# Fitting a minibinder to a gamma-glutamylcyclotransferase family protein

How do you hold on to a surface where greasy side chains sit right beside charged ones? That was the problem posed by our target, a gamma-glutamylcyclotransferase family protein from Burkholderiales. Everything you will hear about structures and binding was computed, and none of it measured.

The target's sequence: MRARSSGIAAWPKASTSRRNDAARCAAHRDHDMRDLLFVYGTLKQGFFNHHVNRGERVPGEFITRQRFPLVLISPRYLPWLVNAPGEGEHVVGELYRVDDDMLRAMDELERVGEAGWYERVGISVRALDDDEPEPLACHVYLGSRWRAEAEGIRLGPLPEYTRSHAELFLRSGPLTLG

The 76-residue starting binder: MSELERLVEELNEEEAREALRRVVEYLEENFSPELFEFLEEVLEELMEEKGITDPEEYTRESLKFMLWFIEEIPHQ

Modelled complex:
Amino acid sequence: MRARSSGIAAWPKASTSRRNDAARCAAHRDHDMRDLLFVYGTLKQGFFNHHVNRGERVPGEFITRQRFPLVLISPRYLPWLVNAPGEGEHVVGELYRVDDDMLRAMDELERVGEAGWYERVGISVRALDDDEPEPLACHVYLGSRWRAEAEGIRLGPLPEYTRSHAELFLRSGPLTLG
Amino acid sequence: MSELERLVEELNEEEAREALRRVVEYLEENFSPELFEFLEEVLEELMEEKGITDPEEYTRESLKFMLWFIEEIPHQ
Repeated sequence: MRARSSGIAAWPKASTSRRNDAARCAAHRDHDMRDLLFVYGTLKQGFFNHHVNRGERVPGEFITRQRFPLVLISPRYLPWLVNAPGEGEHVVGELYRVDDDMLRAMDELERVGEAGWYERVGISVRALDDDEPEPLACHVYLGSRWRAEAEGIRLGPLPEYTRSHAELFLRSGPLTLG
Repeated sequence: MSELERLVEELNEEEAREALRRVVEYLEENFSPELFEFLEEVLEELMEEKGITDPEEYTRESLKFMLWFIEEIPHQ
């Protein structure tokens, strides 16, 4: 039933603390610039994979300016943001300042480039409760509709992945399967 | 049963308690206190729903749940 290859969860890696040496500082290349990453699922603060999210959180909540289907897929109710702009809901999530090293690590974790897995794309978001919010360009991981349908969509589209949804994952384990 | 579940059932009572202690320590060191509290809350609800009250059974089922979580957490 599960189409995923290896399901082994990645352990947290040692800190990739950035060296503050003169040669890198003098370059002032991509190292000093930060990109923004919008997260909508288990990378959010208080969720299962937040411990691998080394970004600096931008305060508040953010919402996508385009609609996307946020669904929970079988069997463990994993959140999947489908690359089908214009469908689903405007999605609420969190925004993080990230650097190139973190984006590279996240691309590996999200299996970017593997058929049917995530792509990292640019989107626009805005602060959720700001009267005149400035749009912000950011990265997001979107997954294919084909993979979501192949795994089986159990819930959604949703406007937000919540702790109640995360509980569905925890209840899919051995105590409820027996 | 899963291979993990079978391995847990093969432990004696002392081994199971020690394994659980180590797994709890790992979770406390690698996950936020808020998330660990959430895991514990759901685990307690599941134990109550299943009627698991025997201390040795409770220990083994807790160990199975936590090892499953570590192995199967979402990869996003």

At the outset, the binder's third and fourth helices covered the target's F48, F169 and L170, while binder glutamates paired with the target's R76 and R171. Each design added mutations to the current lead, initially this starting binder.

## E49W+E61L

The predicted affinity of E49W+E61L came out behind the starting binder's. In helix 3, E49 had formed a salt bridge with the target's R171, whereas tryptophan only grazed target L177. In helix 4, L61 gained packing against target L175, which perhaps could not repay the lost charge pair.

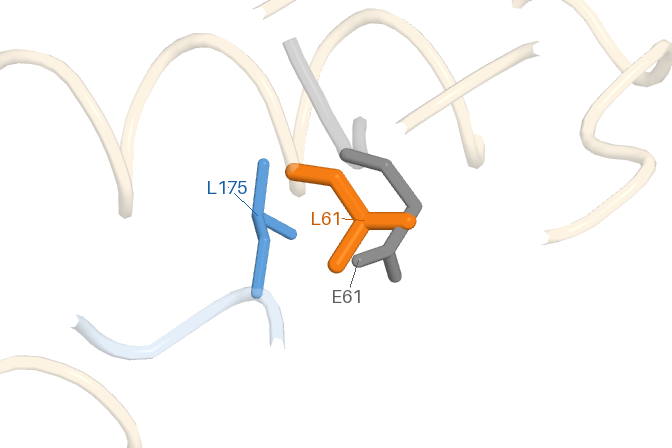
E61L beside target L175, with the old side chain gray, the new one orange and target residues blue. In every panel, a dashed line is a polar contact in that particular model; the text counts only contacts that most of the models share.

## L35Q+V42M

Under L35Q+V42M, interaction with the target was predicted to be disfavoured. Glutamine traded L35's packing on target F48 for a hydrogen bond to the neighbouring F47 backbone. M42 added contact with target R171, but binder L39 left target L170. Losing nonpolar contact may explain the result.

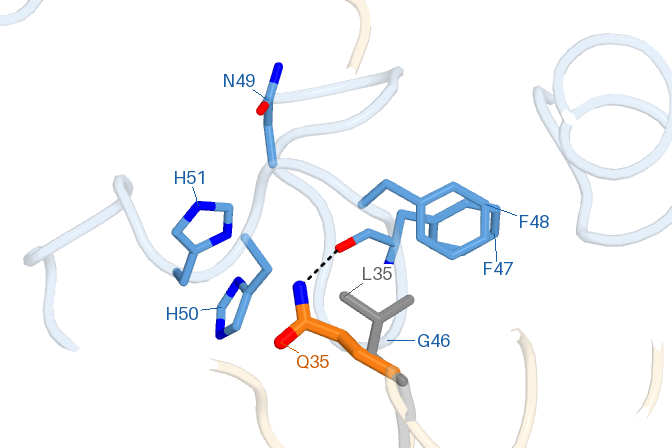
L35Q near target F47 and F48, with the old binder overlaid on the new pose.

## F38L+E71Q

In the models, F38L+E71Q appeared to impair binding. The ring of F38 had spanned the target's F48, R163, A166, E167 and L170; leucine reached only R163 and L170. Position 71 made no lasting contact either way, so the smaller footprint was the likelier cause.

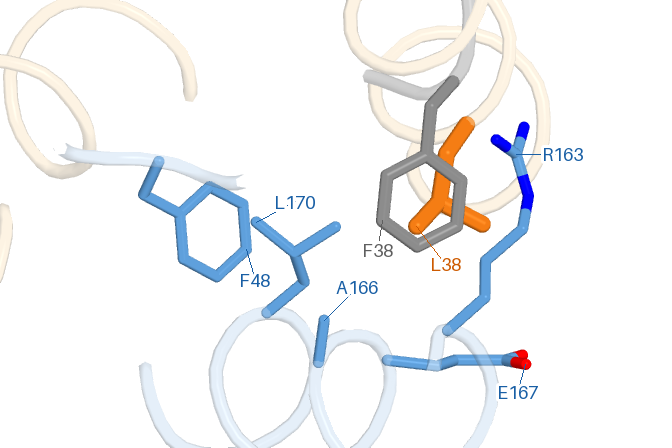
F38L among target F48, R163, A166, E167 and L170.

## P74R+Q76R

Computed against the current lead, P74R+Q76R was positive for binding. At the end of helix 4, P74 had nestled against target T42, F48, L78 and F169, while R74 merely brushed L109. But the binder's new R76 packed on target L109, kept a hydrogen bond to Y118 and formed a salt bridge with E110. The pose shifted, bringing binder I73 onto target F169. These gains plausibly outweighed the losses, and both mutations were carried forward.

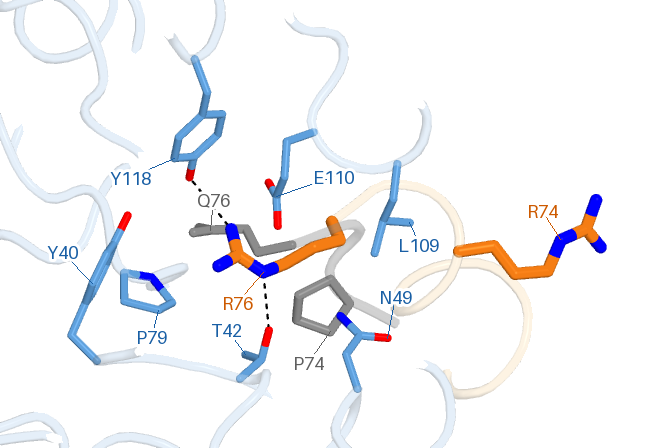
P74R+Q76R near target T42, N49, L109, E110 and Y118.

## N30S+E49R

The modelled grip of N30S+E49R was far looser than the current lead's. Position 30, in helix 2, only skimmed target H51 before and after. Position 49, however, now set a positive charge beside target R171, probably turning attraction into repulsion, and the binder moved.

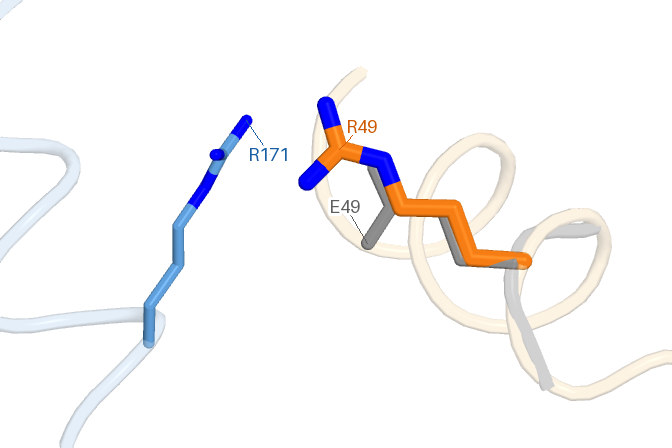
E49R beside target R171, with the old binder overlaid on the new pose.

## F65E+R76P

For F65E+R76P, predicted affinity fell behind the current lead's. In helix 4, glutamate hydrogen-bonded to the target's L175 backbone but abandoned L170, as did binder L39 and W68. In the tail, proline gave up the arginine's links to target L109, E110 and Y118. Either loss could have mattered.

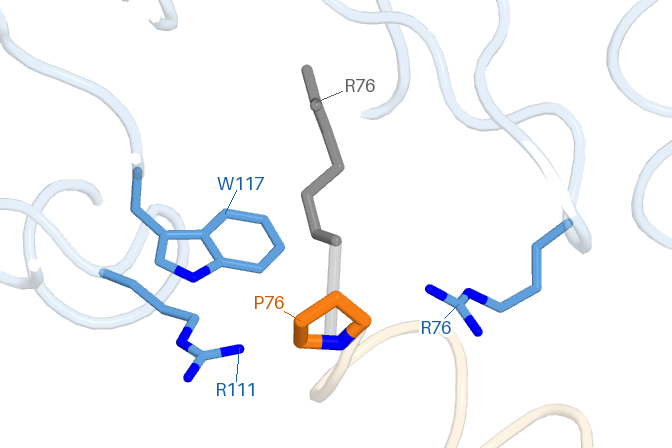
Binder R76P near the target's R76, R111 and W117, with the old binder overlaid on the new pose.

## I52V+W68N

With I52V+W68N, the computed interaction was strongly disfavoured. W68, in helix 4, had lain across target F169, L170, G173 and P174; asparagine retained only P174, and the pose shifted. The loop residue I52 lost just a glancing touch on target L175, so I suspect the missing indole ring.

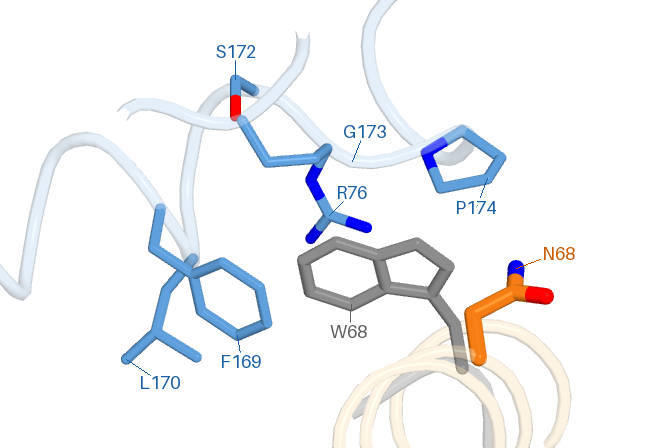
W68N beside target F169, L170, G173 and P174.

## E34W+W68M

E34W+W68M appeared to impair predicted binding severely. W34, in helix 3, gained packing on target G46, F47 and R163, but M68 reached only P174 and L175. As the binder shifted, its F38 lost target F48, R163 and A166. A flexible, greasy chain was apparently no substitute for the broad ring, though W34 may also have displaced the binder.

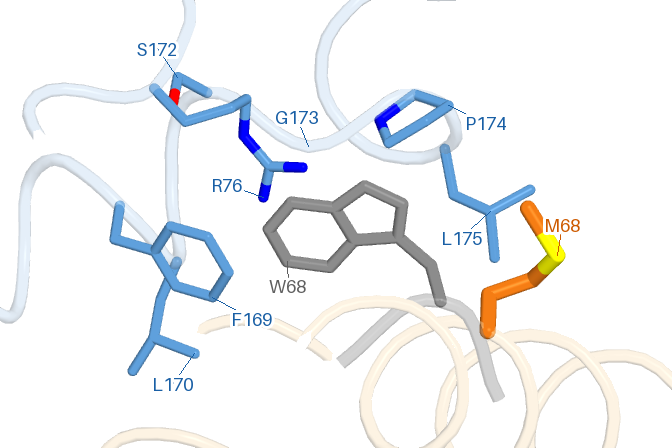
W68M near target F169, L170, P174 and L175.

## L35I+K50N

The computed outcome of L35I+K50N was positive for binding. Branched I35 extended leucine's contact with target F48 to G46 and F47. Further along helix 3, N50 replaced lysine's packing on target L175 with a hydrogen bond to its backbone. Either could have helped, and both joined the current lead.

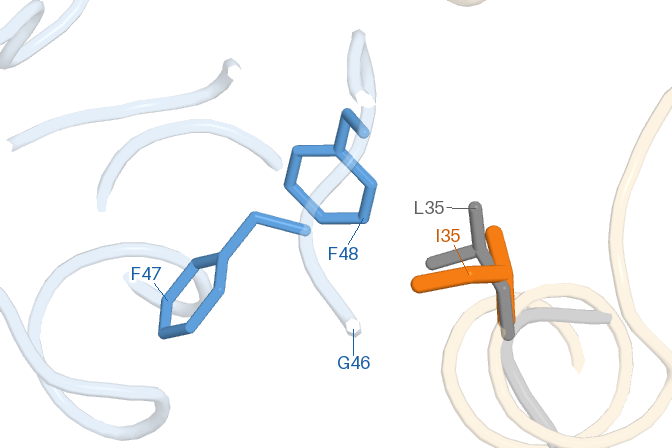
L35I against target G46, F47 and F48, with the old binder overlaid on the new pose.

## E49L+I52A

E49L+I52A had a much looser predicted grip than the current lead. Leucine packed on target L177 at the expense of the R171 salt bridge, and A52 lost a faint contact with target L175. Notice that bulky, positive and now aliphatic replacements of E49 had all accompanied setbacks. None was tested alone, but the common thread was the broken charge pair.

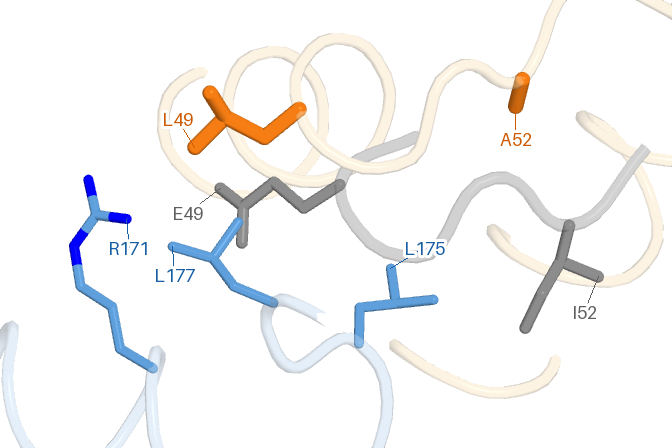
E49L+I52A near target R171, L175 and L177.

## E28K+N50E

In predicted affinity, E28K+N50E came out about even, and the current lead stayed. Position 28, in helix 2, made no persistent target contact with either charge. E50 lost the hydrogen bond to the target's L175 backbone, suggesting that this bond was dispensable.

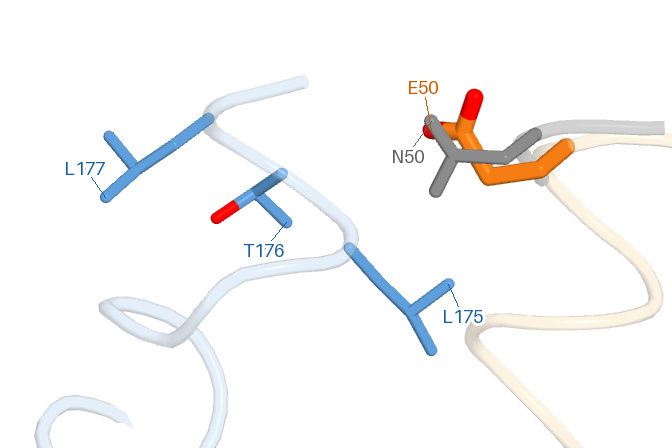
N50E beside target L175, T176 and L177.

## N50Y+H75M

Under N50Y+H75M, the modelled interaction was essentially unaffected, so neither mutation was kept. In a shifted pose, tyrosine hydrogen-bonded to the target's L177 backbone instead of L175, and packed on L177 and G178. Tail position 75 swapped a light touch on target R111 for one on target R76.

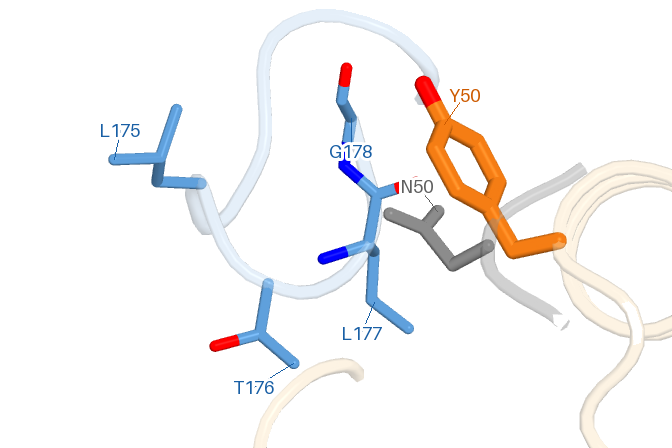
N50Y along target L175 to G178.

## V24K+N50L

V24K+N50L appeared to have little effect on predicted binding, leaving the current lead in place. Position 24, in helix 2, stayed clear of the target. L50 exchanged the hydrogen bond for packing on target L175 and L177, so this spot seemed to accept polar and nonpolar groups alike.

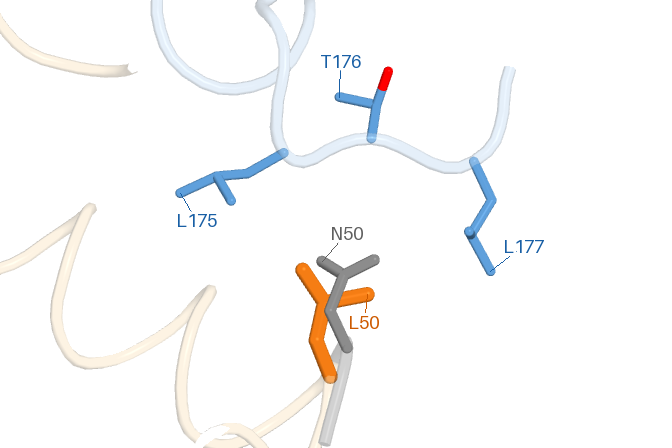
N50L beside target L175 and L177.

## I35A+N50K

Computed against the current lead, I35A+N50K was roughly flat for binding and was not kept. Alanine held only target F48, while lysine both packed on target L175 and hydrogen-bonded to its backbone. Binder F38 and L39 lost target L170. The contacts did not explain why these losses cost so little.

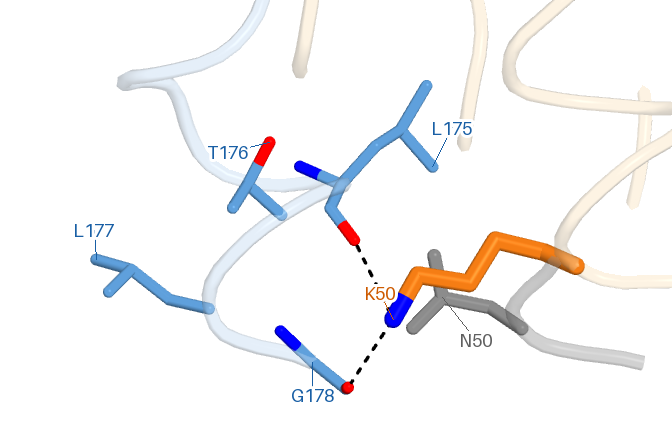
N50K near target L175 to G178.

## N30V+F65Y

The predicted grip of N30V+F65Y was tighter than before. Valine packed on target H51, which asparagine had hardly reached. Y65 traded packing on target L170 for a hydrogen bond to its backbone and contact with P174. The pose shifted, and binder F31 gained target F48. Unlike glutamate, tyrosine offered a polar group while keeping the ring, which may have helped. Credit could not be divided, and both mutations were carried forward.

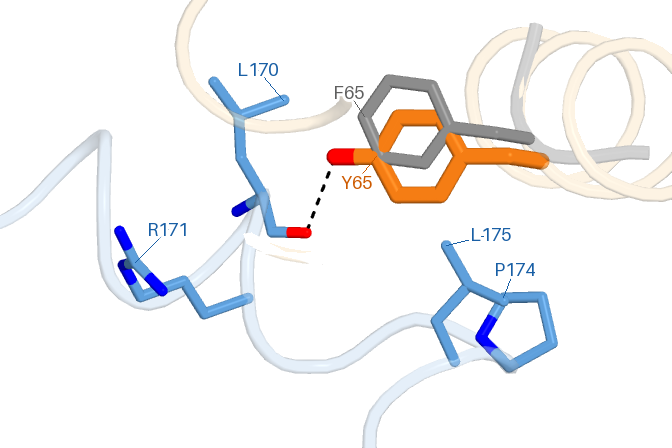
F65Y among target L170, R171, P174 and L175.

## F69V+E72D

The computed affinity of F69V+E72D came out far behind the current lead's. F69, in helix 4, had packed against target F48, F169 and L170; valine made no stable contact, and the binder shifted. D72 preserved the salt bridge with target R76, pointing to the lost ring as the likely cause.

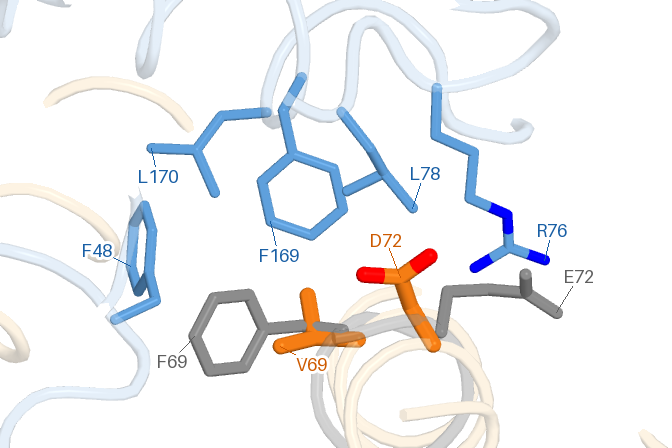
F69V+E72D near target F48, R76, F169 and L170.

## L39I+L46Q

Under L39I+L46Q, predicted interaction was about unchanged, and the current lead stood. In helix 3, position 39 remained marginal to the interface. Q46 kept leucine's packing on target R171 and L175 and added a hydrogen bond to the L170 backbone, without evident benefit.

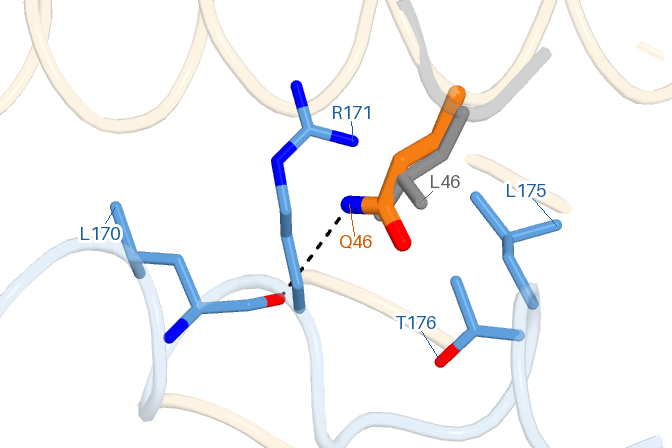
L46Q beside target L170, R171 and L175.

## What this target wanted

The best design carried N30V+L35I+K50N+F65Y+P74R+Q76R. It was predicted to bind far better than the start, with a confidently modelled interface.

Its sequence: MSELERLVEELNEEEAREALRRVVEYLEEVFSPEIFEFLEEVLEELMEENGITDPEEYTRESLKYMLWFIEEIRHR

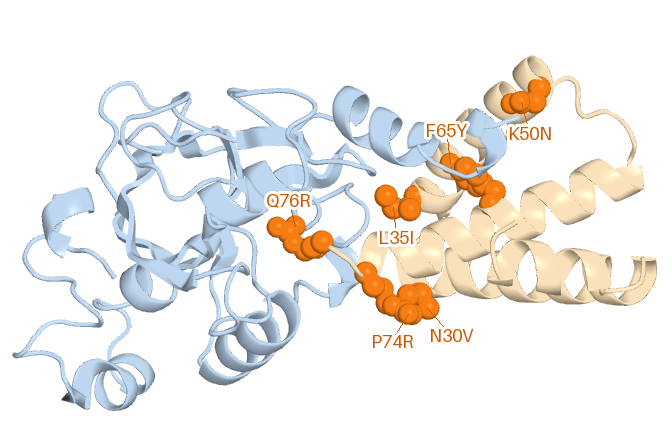
The final complex, with the target pale blue, the binder pale orange and side chains that differ from the start as orange spheres.

So what should you take away? Remembering that mutations came in pairs, the predictions favoured large aromatics at binder positions 38, 68 and 69, covering the target's F48, F169 and L170 patch. They favoured acids at 49 and 72, facing target R171 and R76, although only 49 had its charge tested.

Around that core, they favoured tyrosine at binder position 65, valine at 30 against target H51, and a nonpolar residue at 35 against target F48. Position 50 tolerated varied chemistry. The arginines at 74 and 76 arrived with a predicted gain but were not among the final model's main contacts, so their role stayed uncertain.

Above all, the predictions argued against shrinking the core rings or giving up the negative charge opposite target R171, even in exchange for new contacts at the rim.